Designing an antibody Fv against an Acinetobacter TIR domain-containing protein

This site on a TIR domain-containing protein from Acinetobacter poses a problem of mixed chemistry. A loop of serines and aspartates lies beside lysines and arginines, with aromatic rings among them. A binder has to cover the rings while compensating the polar groups for the water it displaces.

The target sequence is: MKIFISYTLRDKTLTSQDFNKIIEQLKGHNIFIHFFNSDIDSHKKIREKILESDILLLVKTELTFQSKWVLDELTIANKAKIPIFFTTIEDIRNH

The starting Fv is: VH: QVQLVQSGAEVKKPGASVKVSCKAFGYTFIYYSIHWVRQAPGQGLEWVGWISPLTGKTNYAQKFQGRVTMTRDTSISTAYMELSRLRSDDTAVYYCARSLVPELELGIWGQGTMVTVSS VL: DIQMTQSPSSVSASVGDRVTIACRASESIRFYLNWYQQRPGKAPQLLIYAADELESGVPSRFSGSGSGTDFTLTINSLQPEDFATYYCQQDFDTPYTFGGGTKLEIK

The two are predicted to dock like this:
């Protein structure tokens, strides 16, 4: 599956190690994490990445629902009828 | 105290090159992109391009493609912009600024580096 | 490239006035619009991001509004330190273009 990872760094809780754990936990799938793909440098291109994905996985942190960027990504997925799933930083770190 | 500290002013002749440095303090360098923005005397702001310190990848405004090279050295948390084949209309203050990936607003700016190109 | 048009290019105002500055994009940039303040001889400073989000430490007399192509920066009860040049910038797509600036001068 193609999985788009939605997250925010504004609350400064997620680290590169957390993203590596996500990749390991979801091995066998095609994972898009913008942190590792910074050459995708426009929100237009990010929208295209969401639209070509099979699911959007939201990594919930304290400021997730205060992020206009995360909310925009959720809106794009919802309008395109791409299933949205959630995980937490606790779930990532405990597995 | 997050800050970006740039190298000092440069005076160059037409046809020369200039390399401006931007040293980052007080944060994890690879988590933020570095943008370069210039401002000619009495003029507005012009985006030159950006570099990802994590990957070393760059994107340049078309106007500068072929004349600008952006690099970084992650061991000393420093970004560089080199502009070649200088001409008088390259006279400007050159700023570095950082943005959070994927959020692109320029929240922290360097003090600027004046580059004067005169014959 | 996405063109950013600011108006007016300059405005004279008095302390205590309300000032509005307009910014128009040549195509929809949704909410991906930032506002910067630049005092003479200083680097720009971020005021507003994502069209209407106030940067930490920026006085509440500053506010942003708009979406799509038309955006506004408003300064309520103008203070002496607000006399500066203001720039909008889109960060929707590269190159991340700036508006031409609006110089706010004391009357």
């Amino acid at each position: 599956m193609k999985i788009f990872i939605s997250y925010t760094l504004r609350d400064k809780t997620l680290t590169s190690q957390d993203f590596n754990k996500i990749i390991e936990q979801l091995k066998g799938h095609n994972i898009f994490i913008h942190f590792f793909n910074s050459d995708i440098d426009s929100h237009k291109k990010i929208r295209e990445k969401i639209l070509e994905s099979d699911i959007l996985l939201l990594v919930k942190t304290e400021l997730t629902f205060q992020s206009k960027w995360v909310l925009d990504e959720l809106t794009i997925a919802n309008k395109a009828k791409i299933p949205i799933f959630f995980t937490t930083i606790e779930d990532i770190r405990n597995h | 105290q997050v800050q970006l500290v740039q190298s000092g002013a440069e005076v160059k002749k037409p046809g020369a090159s200039v390399k401006v440095s931007c040293k980052a303090f007080g944060y994890t360098f690879i988590y933020y992109s570095i943008h370069w923005v210039r401002q000619a005397p009495g003029q507005g702001l012009e985006w030159v391009g950006w570099i990802s310190p994590l990957t070393g990848k760059t994107n340049y405004a078309q106007k500068f493609q072929g004349r600008v090279t952006m690099t970084r050295d992650t061991s000393i948390s420093t970004a560089y912009m080199e502009l070649s084949r200088l001409r008088s209309d390259d006279t400007a203050v050159y700023y570095c600024a950082r943005s959070l990936v994927p959020e692109l607003e320029l929240g922290i700016w360097g003090q600027g580096t004046m580059v004067t190109v005169s014959s | 490239d996405i063109q950013m048009t600011q108006s007016p290019s300059s405005v004279s105002a008095s302390v205590g006035d309300r000032v509005t500055i307009a910014c128009r994009a040549s195509e929809s940039i949704r909410f991906y619009l930032n506002w910067y303040q630049q005092r003479p001889g200083k680097a720009p400073q971020l005021l507003i991001y994502a069209a209407d989000e106030l940067e930490s430490g920026v006085p509440s007399r500053f506010s942003g509004s708009g979406s799509g192509t038309d955006f506004t920066l408003t300064i309520n009860s103008l203070q002496p330190e607000d006399f500066a040049t203001y720039y909008c910038q889109q960060d929707f797509d590269t190159p991340y273009t700036f508006g031409g600036g609006t110089k706010l001068e004391i009357k």

All structures and binding effects here are computed, and however plausible, none has been measured. Numbering is sequential along each chain and follows no antibody scheme. Binder residues are marked heavy or light, and unmarked residues belong to the target. Each variant is made from the best design so far, called the parent.

1. The first variant has glutamine in place of light Phe31, a CDR-L1 residue that rests against target Lys68 and Asp72. With this mutation, the predicted association with the target seems to hold, and the parent stays. The glutamine only grazes those residues, while light Glu53 gains a salt bridge to Lys68. Either the ring contributes little, or the new ion pair offsets its loss.

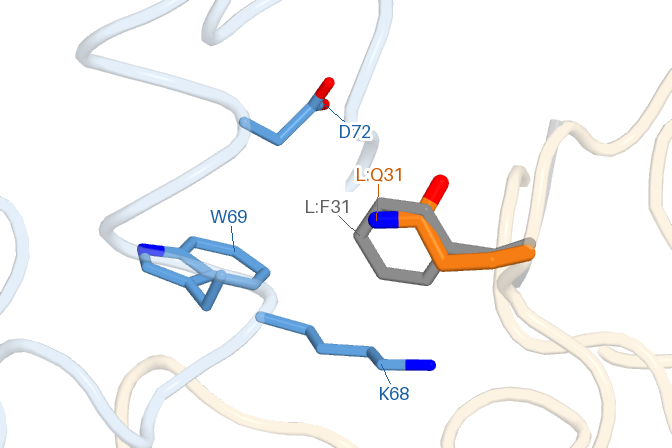
Glutamine in place of light Phe31 near Lys68, Trp69 and Asp72, with the old side chain gray, the new one orange and target residues blue. In every panel, a dashed line is a polar contact in that particular model; the discussion ignores those that don't recur across predictions.

2. This variant has glycine in place of heavy Glu103, tyrosine in place of heavy Glu105 and arginine in place of light Phe92. Both CDR-H3 glutamates pair with target Arg10, and the first also hydrogen-bonds to Thr8 and touches Trp69. The CDR-L3 phenylalanine lies along His43 and Lys44. Judged against the parent, the set confers greatly diminished predicted binding. No reliable pose emerges, so there are no new contacts to read. Removing both acidic partners of Arg10 while adding a positive charge near Lys44 is a plausible cause.

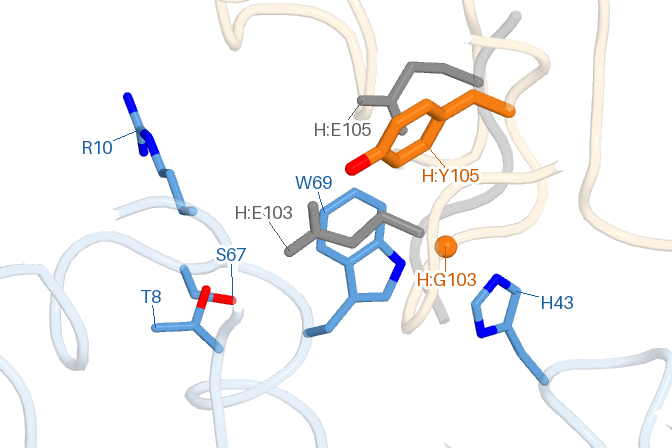
Glycine in place of heavy Glu103 and tyrosine in place of heavy Glu105, with target Thr8, Arg10 and Trp69.

3. Next come phenylalanine in place of heavy Tyr31 and proline in place of light Glu53. The CDR-H1 tyrosine touches Phe35 and hydrogen-bonds to the Ser16 backbone, and the CDR-L2 glutamate leans on Lys68. The complex is predicted to be about as tight as the parent's, and neither mutation is kept. Phenylalanine still meets Ser16 and Phe35, and proline still meets Lys68, which suggests that the tyrosine hydroxyl is dispensable.

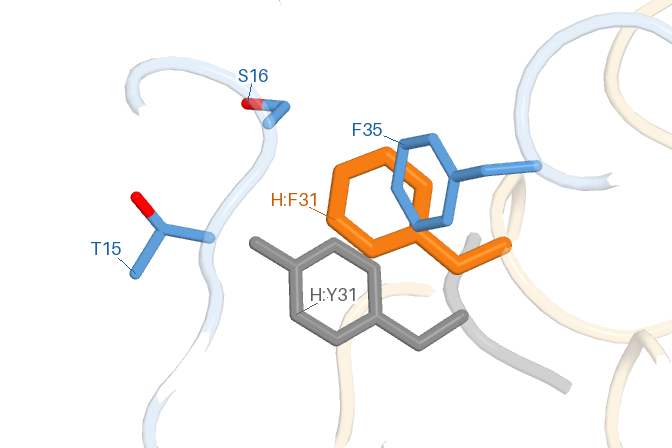
Phenylalanine in place of heavy Tyr31, with target Thr15, Ser16 and Phe35.

4. Tryptophan goes in place of light Ala50, which sits in CDR-L2 against Trp69 and hydrogen-bonds through its backbone to Lys68. With this mutation, the modelled association seems to deteriorate. The indole reaches Arg10, Ser67 and Lys68, but the backbone bond and the Trp69 contact are gone. A small side chain probably lets this loop approach the target helix closely.

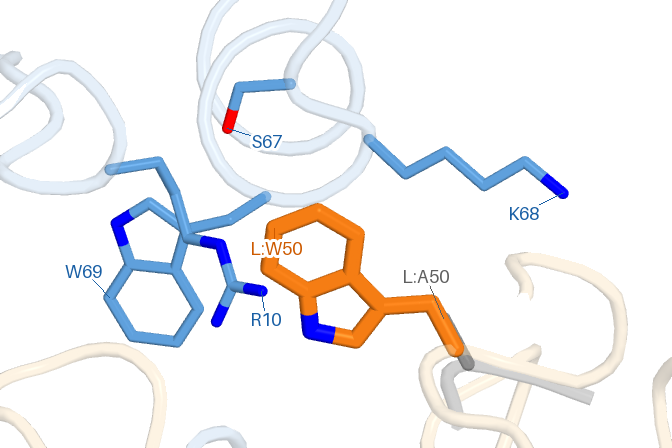
Tryptophan in place of light Ala50, with target Arg10, Ser67, Lys68 and Trp69.

5. Here we have tyrosine in place of heavy Trp50, glutamate in place of heavy Asn59 and tyrosine in place of heavy Glu103. The first two positions, in CDR-H2, hydrogen-bond to Asp41 in the parent, and the third pairs with Arg10. Relative to the parent, the set confers essentially no change in predicted binding and is not retained. Heavy Tyr50 bonds to the Asp39 backbone, heavy Glu59 pairs with Lys45, and heavy Tyr103 bonds to the Tyr7 backbone while touching Trp69. The new polar contacts may roughly repay the old.

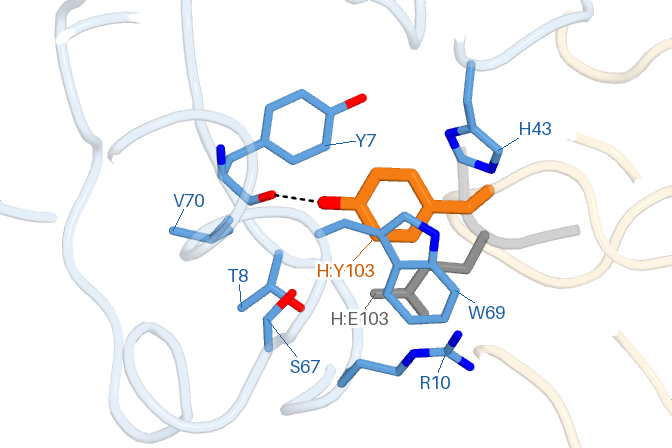
Tyrosine in place of heavy Glu103, with target Tyr7, Thr8, Arg10 and Trp69.

6. Histidine is tried in place of heavy Trp50, whose indole spans Ser38, Asp39 and Asp41 and hydrogen-bonds to the last. The complex is predicted to bind more tightly, and this variant becomes the parent. Histidine keeps the Asp41 bond and touches both aspartates. Elsewhere, heavy Ser52 meets Asp39 and the heavy Glu103 backbone bonds to His43, although heavy Lys57 loses its salt bridge to Asp39. A smaller, more polar ring likely suits this acidic loop and lets neighbouring residues settle.

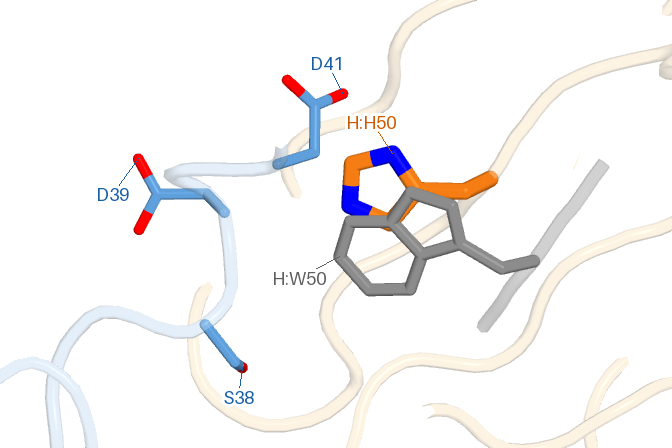
Histidine in place of heavy Trp50, with target Ser38, Asp39 and Asp41.

7. This variant has glycine in place of heavy Ser33, which bonds to the Ser38 backbone, and tyrosine in place of light Arg30, which pairs with Asp72. With these mutations, the computed association seems to improve, and both are carried forward. The glycine has no stable contact, while the tyrosine lies against Arg47 and light Tyr32 gains a hydrogen bond to that same arginine. In the starting design light Arg30 sits close to Arg47, so relief of charge repulsion is a reasonable explanation, though neither mutation is tested alone.

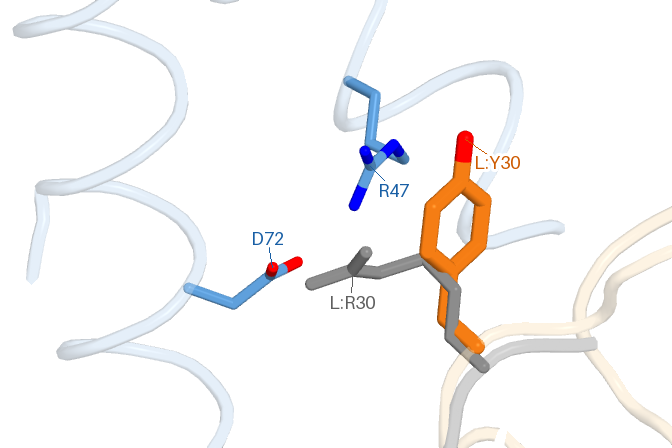
Tyrosine in place of light Arg30, with target Arg47 and Asp72.

8. Now alanine stands in place of heavy Pro102, threonine in place of light Ala50 and proline in place of light Asp93. In the parent, these residues respectively touch Tyr7 and His34, sit against Trp69, and pair with Lys44. Judged against that parent, the combination confers diminished predicted binding. Heavy Ala102 keeps Tyr7 and makes a backbone bond to His34, and light Thr50 preserves the old contacts, but light Pro93 scarcely reaches Lys44. The lost salt bridge or altered loop stiffness could be responsible.

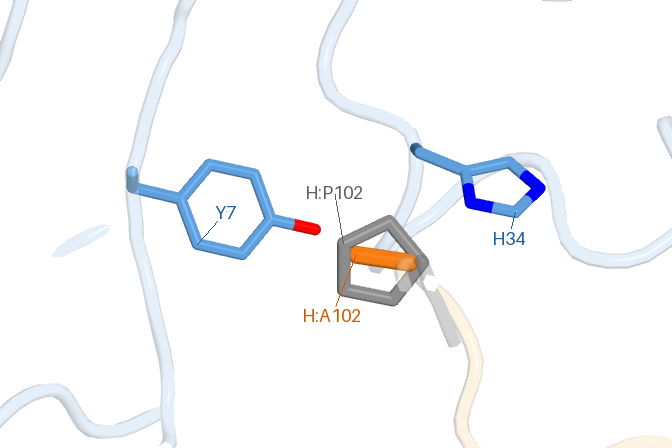
Alanine in place of heavy Pro102, with target Tyr7 and His34.

9. Alanine goes in place of heavy Gly107, a CDR-H3 residue with no persistent target contact. The complex is expected to bind about as tightly as the parent's, so the glycine stays. Alanine also remains clear of the target, and the small packing gains elsewhere apparently count for little.

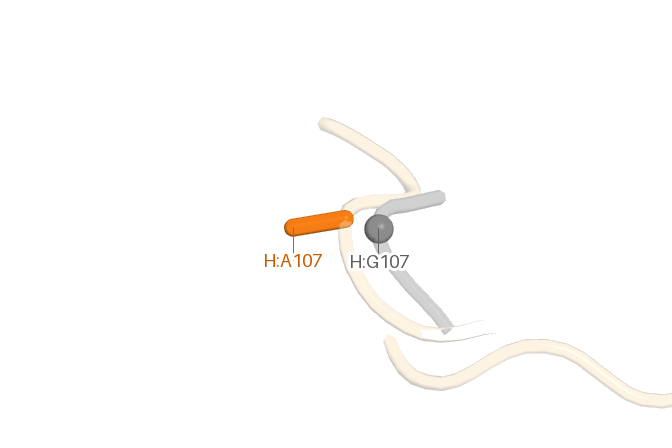
Alanine in place of heavy Gly107, with no target residue near enough to draw.

10. Consider arginine in place of heavy Ser52 with isoleucine in place of light Asp93. The serine hydrogen-bonds to Ser38 and touches Asp39, and the aspartate pairs with Lys44. With these mutations, the predicted association seems to deteriorate sharply. The arginine bonds to the backbone of His34 and Phe35, and heavy His50 loses its hold on Asp39 and Asp41. Isoleucine touches Ser42 and Lys44 but cannot form an ion pair. The long arginine may displace the acidic loop, compounding the lost salt bridge.

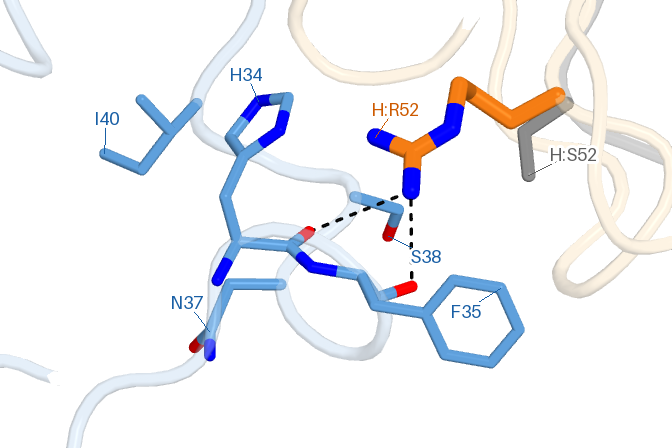
Arginine in place of heavy Ser52, with the old binder laid onto the new pose near target His34, Phe35 and Ser38.

11. Tryptophan returns in place of heavy His50, together with alanine in place of heavy Ser52. The parent residues hydrogen-bond to Asp41 and Ser38 respectively. Compared with the parent, the pair confers much weaker predicted binding. Both replacements still touch the loop, and heavy Lys57 regains its salt bridge, but neither hydrogen bond survives. Covering this loop without satisfying its polar groups appears costly.

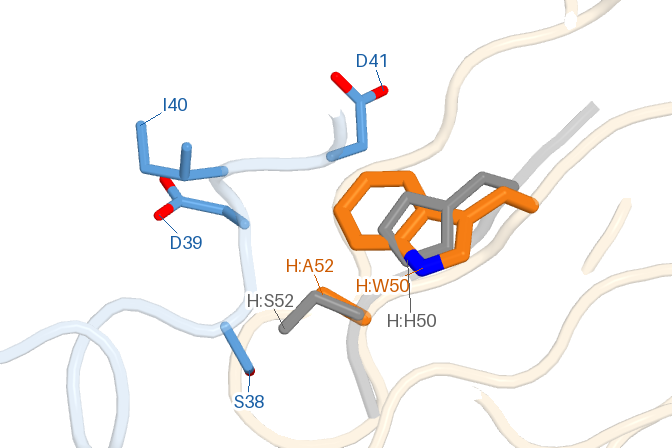
Tryptophan in place of heavy His50 and alanine in place of heavy Ser52, with target Ser38, Asp39 and Asp41.

12. This variant has aspartate in place of heavy Tyr31, asparagine in place of light Asp91 and tyrosine in place of light Phe92. Heavy Tyr31 covers Ser16, Phe35 and Phe36. Both light residues bond backbone to backbone with His43, and light Phe92 does so with Lys44 too. The complex is modelled as about equally tight, and the parent stands. Heavy Asp31 retains only Phe35, light Asn91 merely brushes Ser42 and His43, and light Tyr92 keeps the phenylalanine's contacts. The contacts do not explain why these losses cost so little.

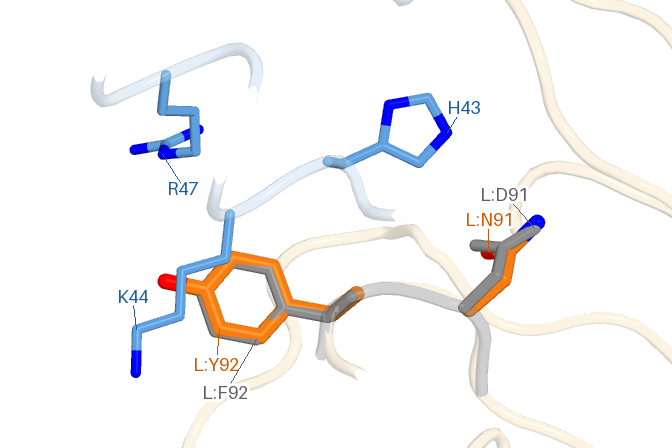
Tyrosine in place of light Phe92 and asparagine in place of light Asp91, with target His43, Lys44 and Arg47.

13. Tyrosine in place of light Phe92, the ring lying along His43 and Lys44, is now made alone. With this mutation, the computed association seems to hold, and the parent is unchanged. Packing and backbone bonds persist, so the added hydroxyl appears neither to help nor to interfere.

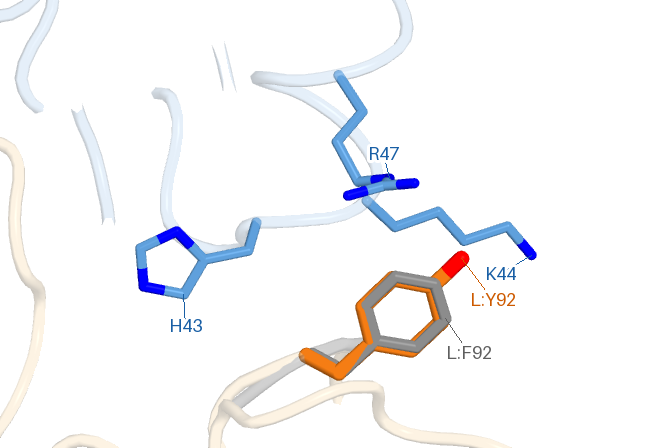
Tyrosine in place of light Phe92, with target His43, Lys44 and Arg47.

14. Next are threonine in place of heavy Ser52, phenylalanine in place of heavy Pro102 and tryptophan in place of light Phe92. The serine bonds to Ser38, the proline touches Tyr7 and His34, and the light-chain ring touches His43 and Lys44. Judged against the parent, the set confers greatly diminished binding in the prediction. Threonine lacks the Ser38 bond, heavy Phe102 leaves Tyr7 for His43 and Ile46, and tryptophan keeps the old contacts while adding Arg47. The heavy-chain mutations look the more disruptive, perhaps through crowding, but the effects cannot be separated.

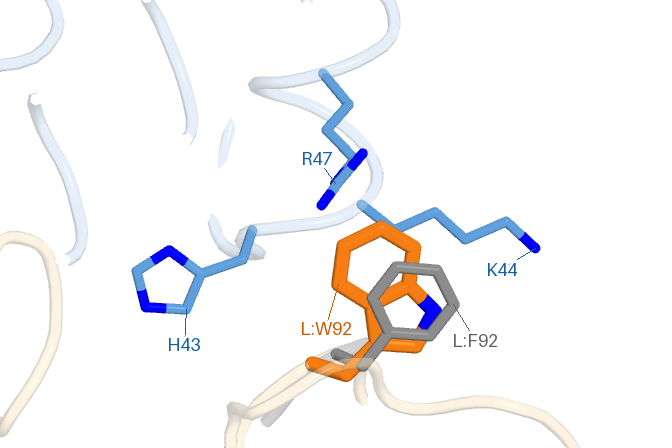
Tryptophan in place of light Phe92, with target His43, Lys44 and Arg47.

15. Tryptophan in place of heavy His50 is combined with glutamate in place of light Phe92, changing the partner of Asp41 and the ring over His43 and Lys44. The complex is predicted to bind far less tightly than the parent's. Tryptophan makes no bond to Asp41. Glutamate keeps the backbone bonds and pairs with Arg47, but the ring's packing disappears, as does the bond from light Tyr32 to Arg47. The new salt bridge apparently cannot cover the combined losses.

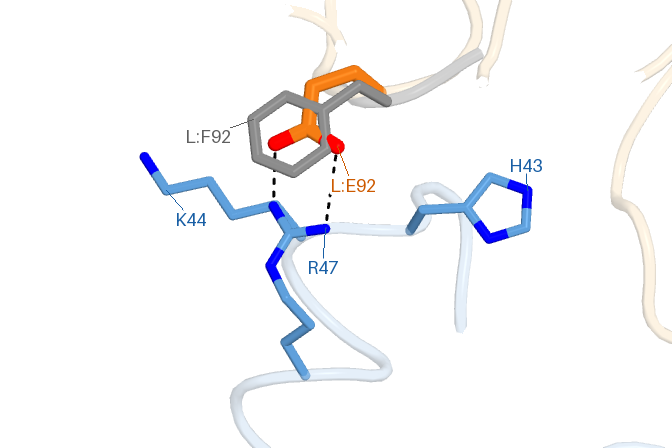
Glutamate in place of light Phe92, with target His43, Lys44 and Arg47.

16. This variant has glycine in place of heavy Leu100, threonine in place of light Tyr49 and aspartate in place of light Glu53. The leucine just grazes Arg10, the framework tyrosine bonds to Arg10 and touches Trp69, and the glutamate rests on Lys68. With these mutations, the predicted association seems to improve, and all three are kept. Glycine makes no lasting contact, threonine retains Trp69, and light Asp53 forms a salt bridge to Arg10 as heavy Glu103 and heavy Glu105 lose theirs. Heavy Leu104 also reaches Ile46. The smaller side chains may together give Arg10 room to change partners.

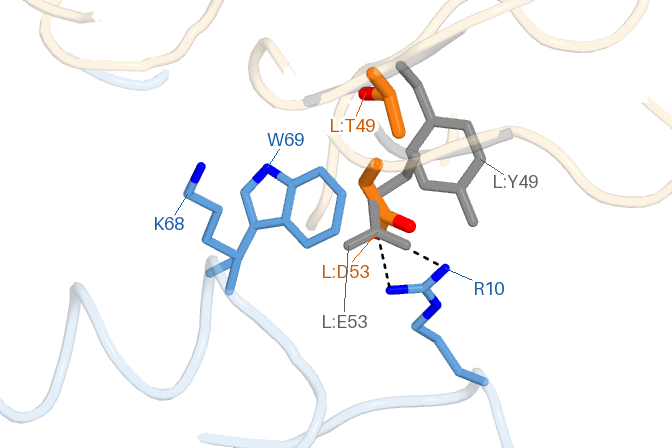
Threonine in place of light Tyr49 and aspartate in place of light Glu53, with target Arg10, Lys68 and Trp69.

Variant 16 is the best design overall, with a confidently modelled interface and far better predicted binding than the start. It carries Gly33, His50 and Gly100 in the heavy chain, and Tyr30, Thr49 and Asp53 in the light chain.

Its sequence is: VH: QVQLVQSGAEVKKPGASVKVSCKAFGYTFIYYGIHWVRQAPGQGLEWVGHISPLTGKTNYAQKFQGRVTMTRDTSISTAYMELSRLRSDDTAVYYCARSGVPELELGIWGQGTMVTVSS VL: DIQMTQSPSSVSASVGDRVTIACRASESIYFYLNWYQQRPGKAPQLLITAADDLESGVPSRFSGSGSGTDFTLTINSLQPEDFATYYCQQDFDTPYTFGGGTKLEIK

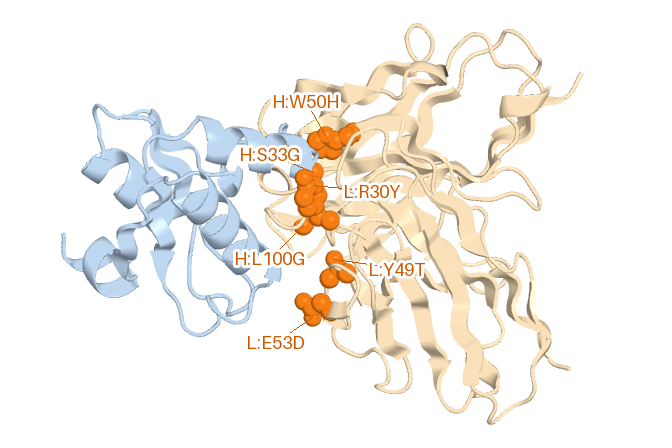
The whole final complex, with the target pale blue, the binder pale orange and side chains that differ from the start as orange spheres.

At the target loop from Ser38 to Asp41, the predictions favor compact hydrogen-bonding partners, namely histidine at heavy 50 and serine at heavy 52. The histidine is the only improvement isolated by a single mutation, so preferences drawn from combined mutations are more tentative. In CDR-H3, heavy Pro102 and heavy Leu104 supply nonpolar packing around His34.

On the light chain, the predictions favor tyrosine at 30 beside target Arg47, a small residue at 50 against Trp69, and phenylalanine or tyrosine at 92 along His43 and Lys44. They also favor acidic partners for Lys44 and Arg10, here light Asp93 and light Asp53. Position 31 of either chain appears tolerant. They argue against bulk at light 50, heavy 52 or heavy 102, against leaving Arg10 without a countercharge, and against covering the acidic loop at the expense of its hydrogen bonds.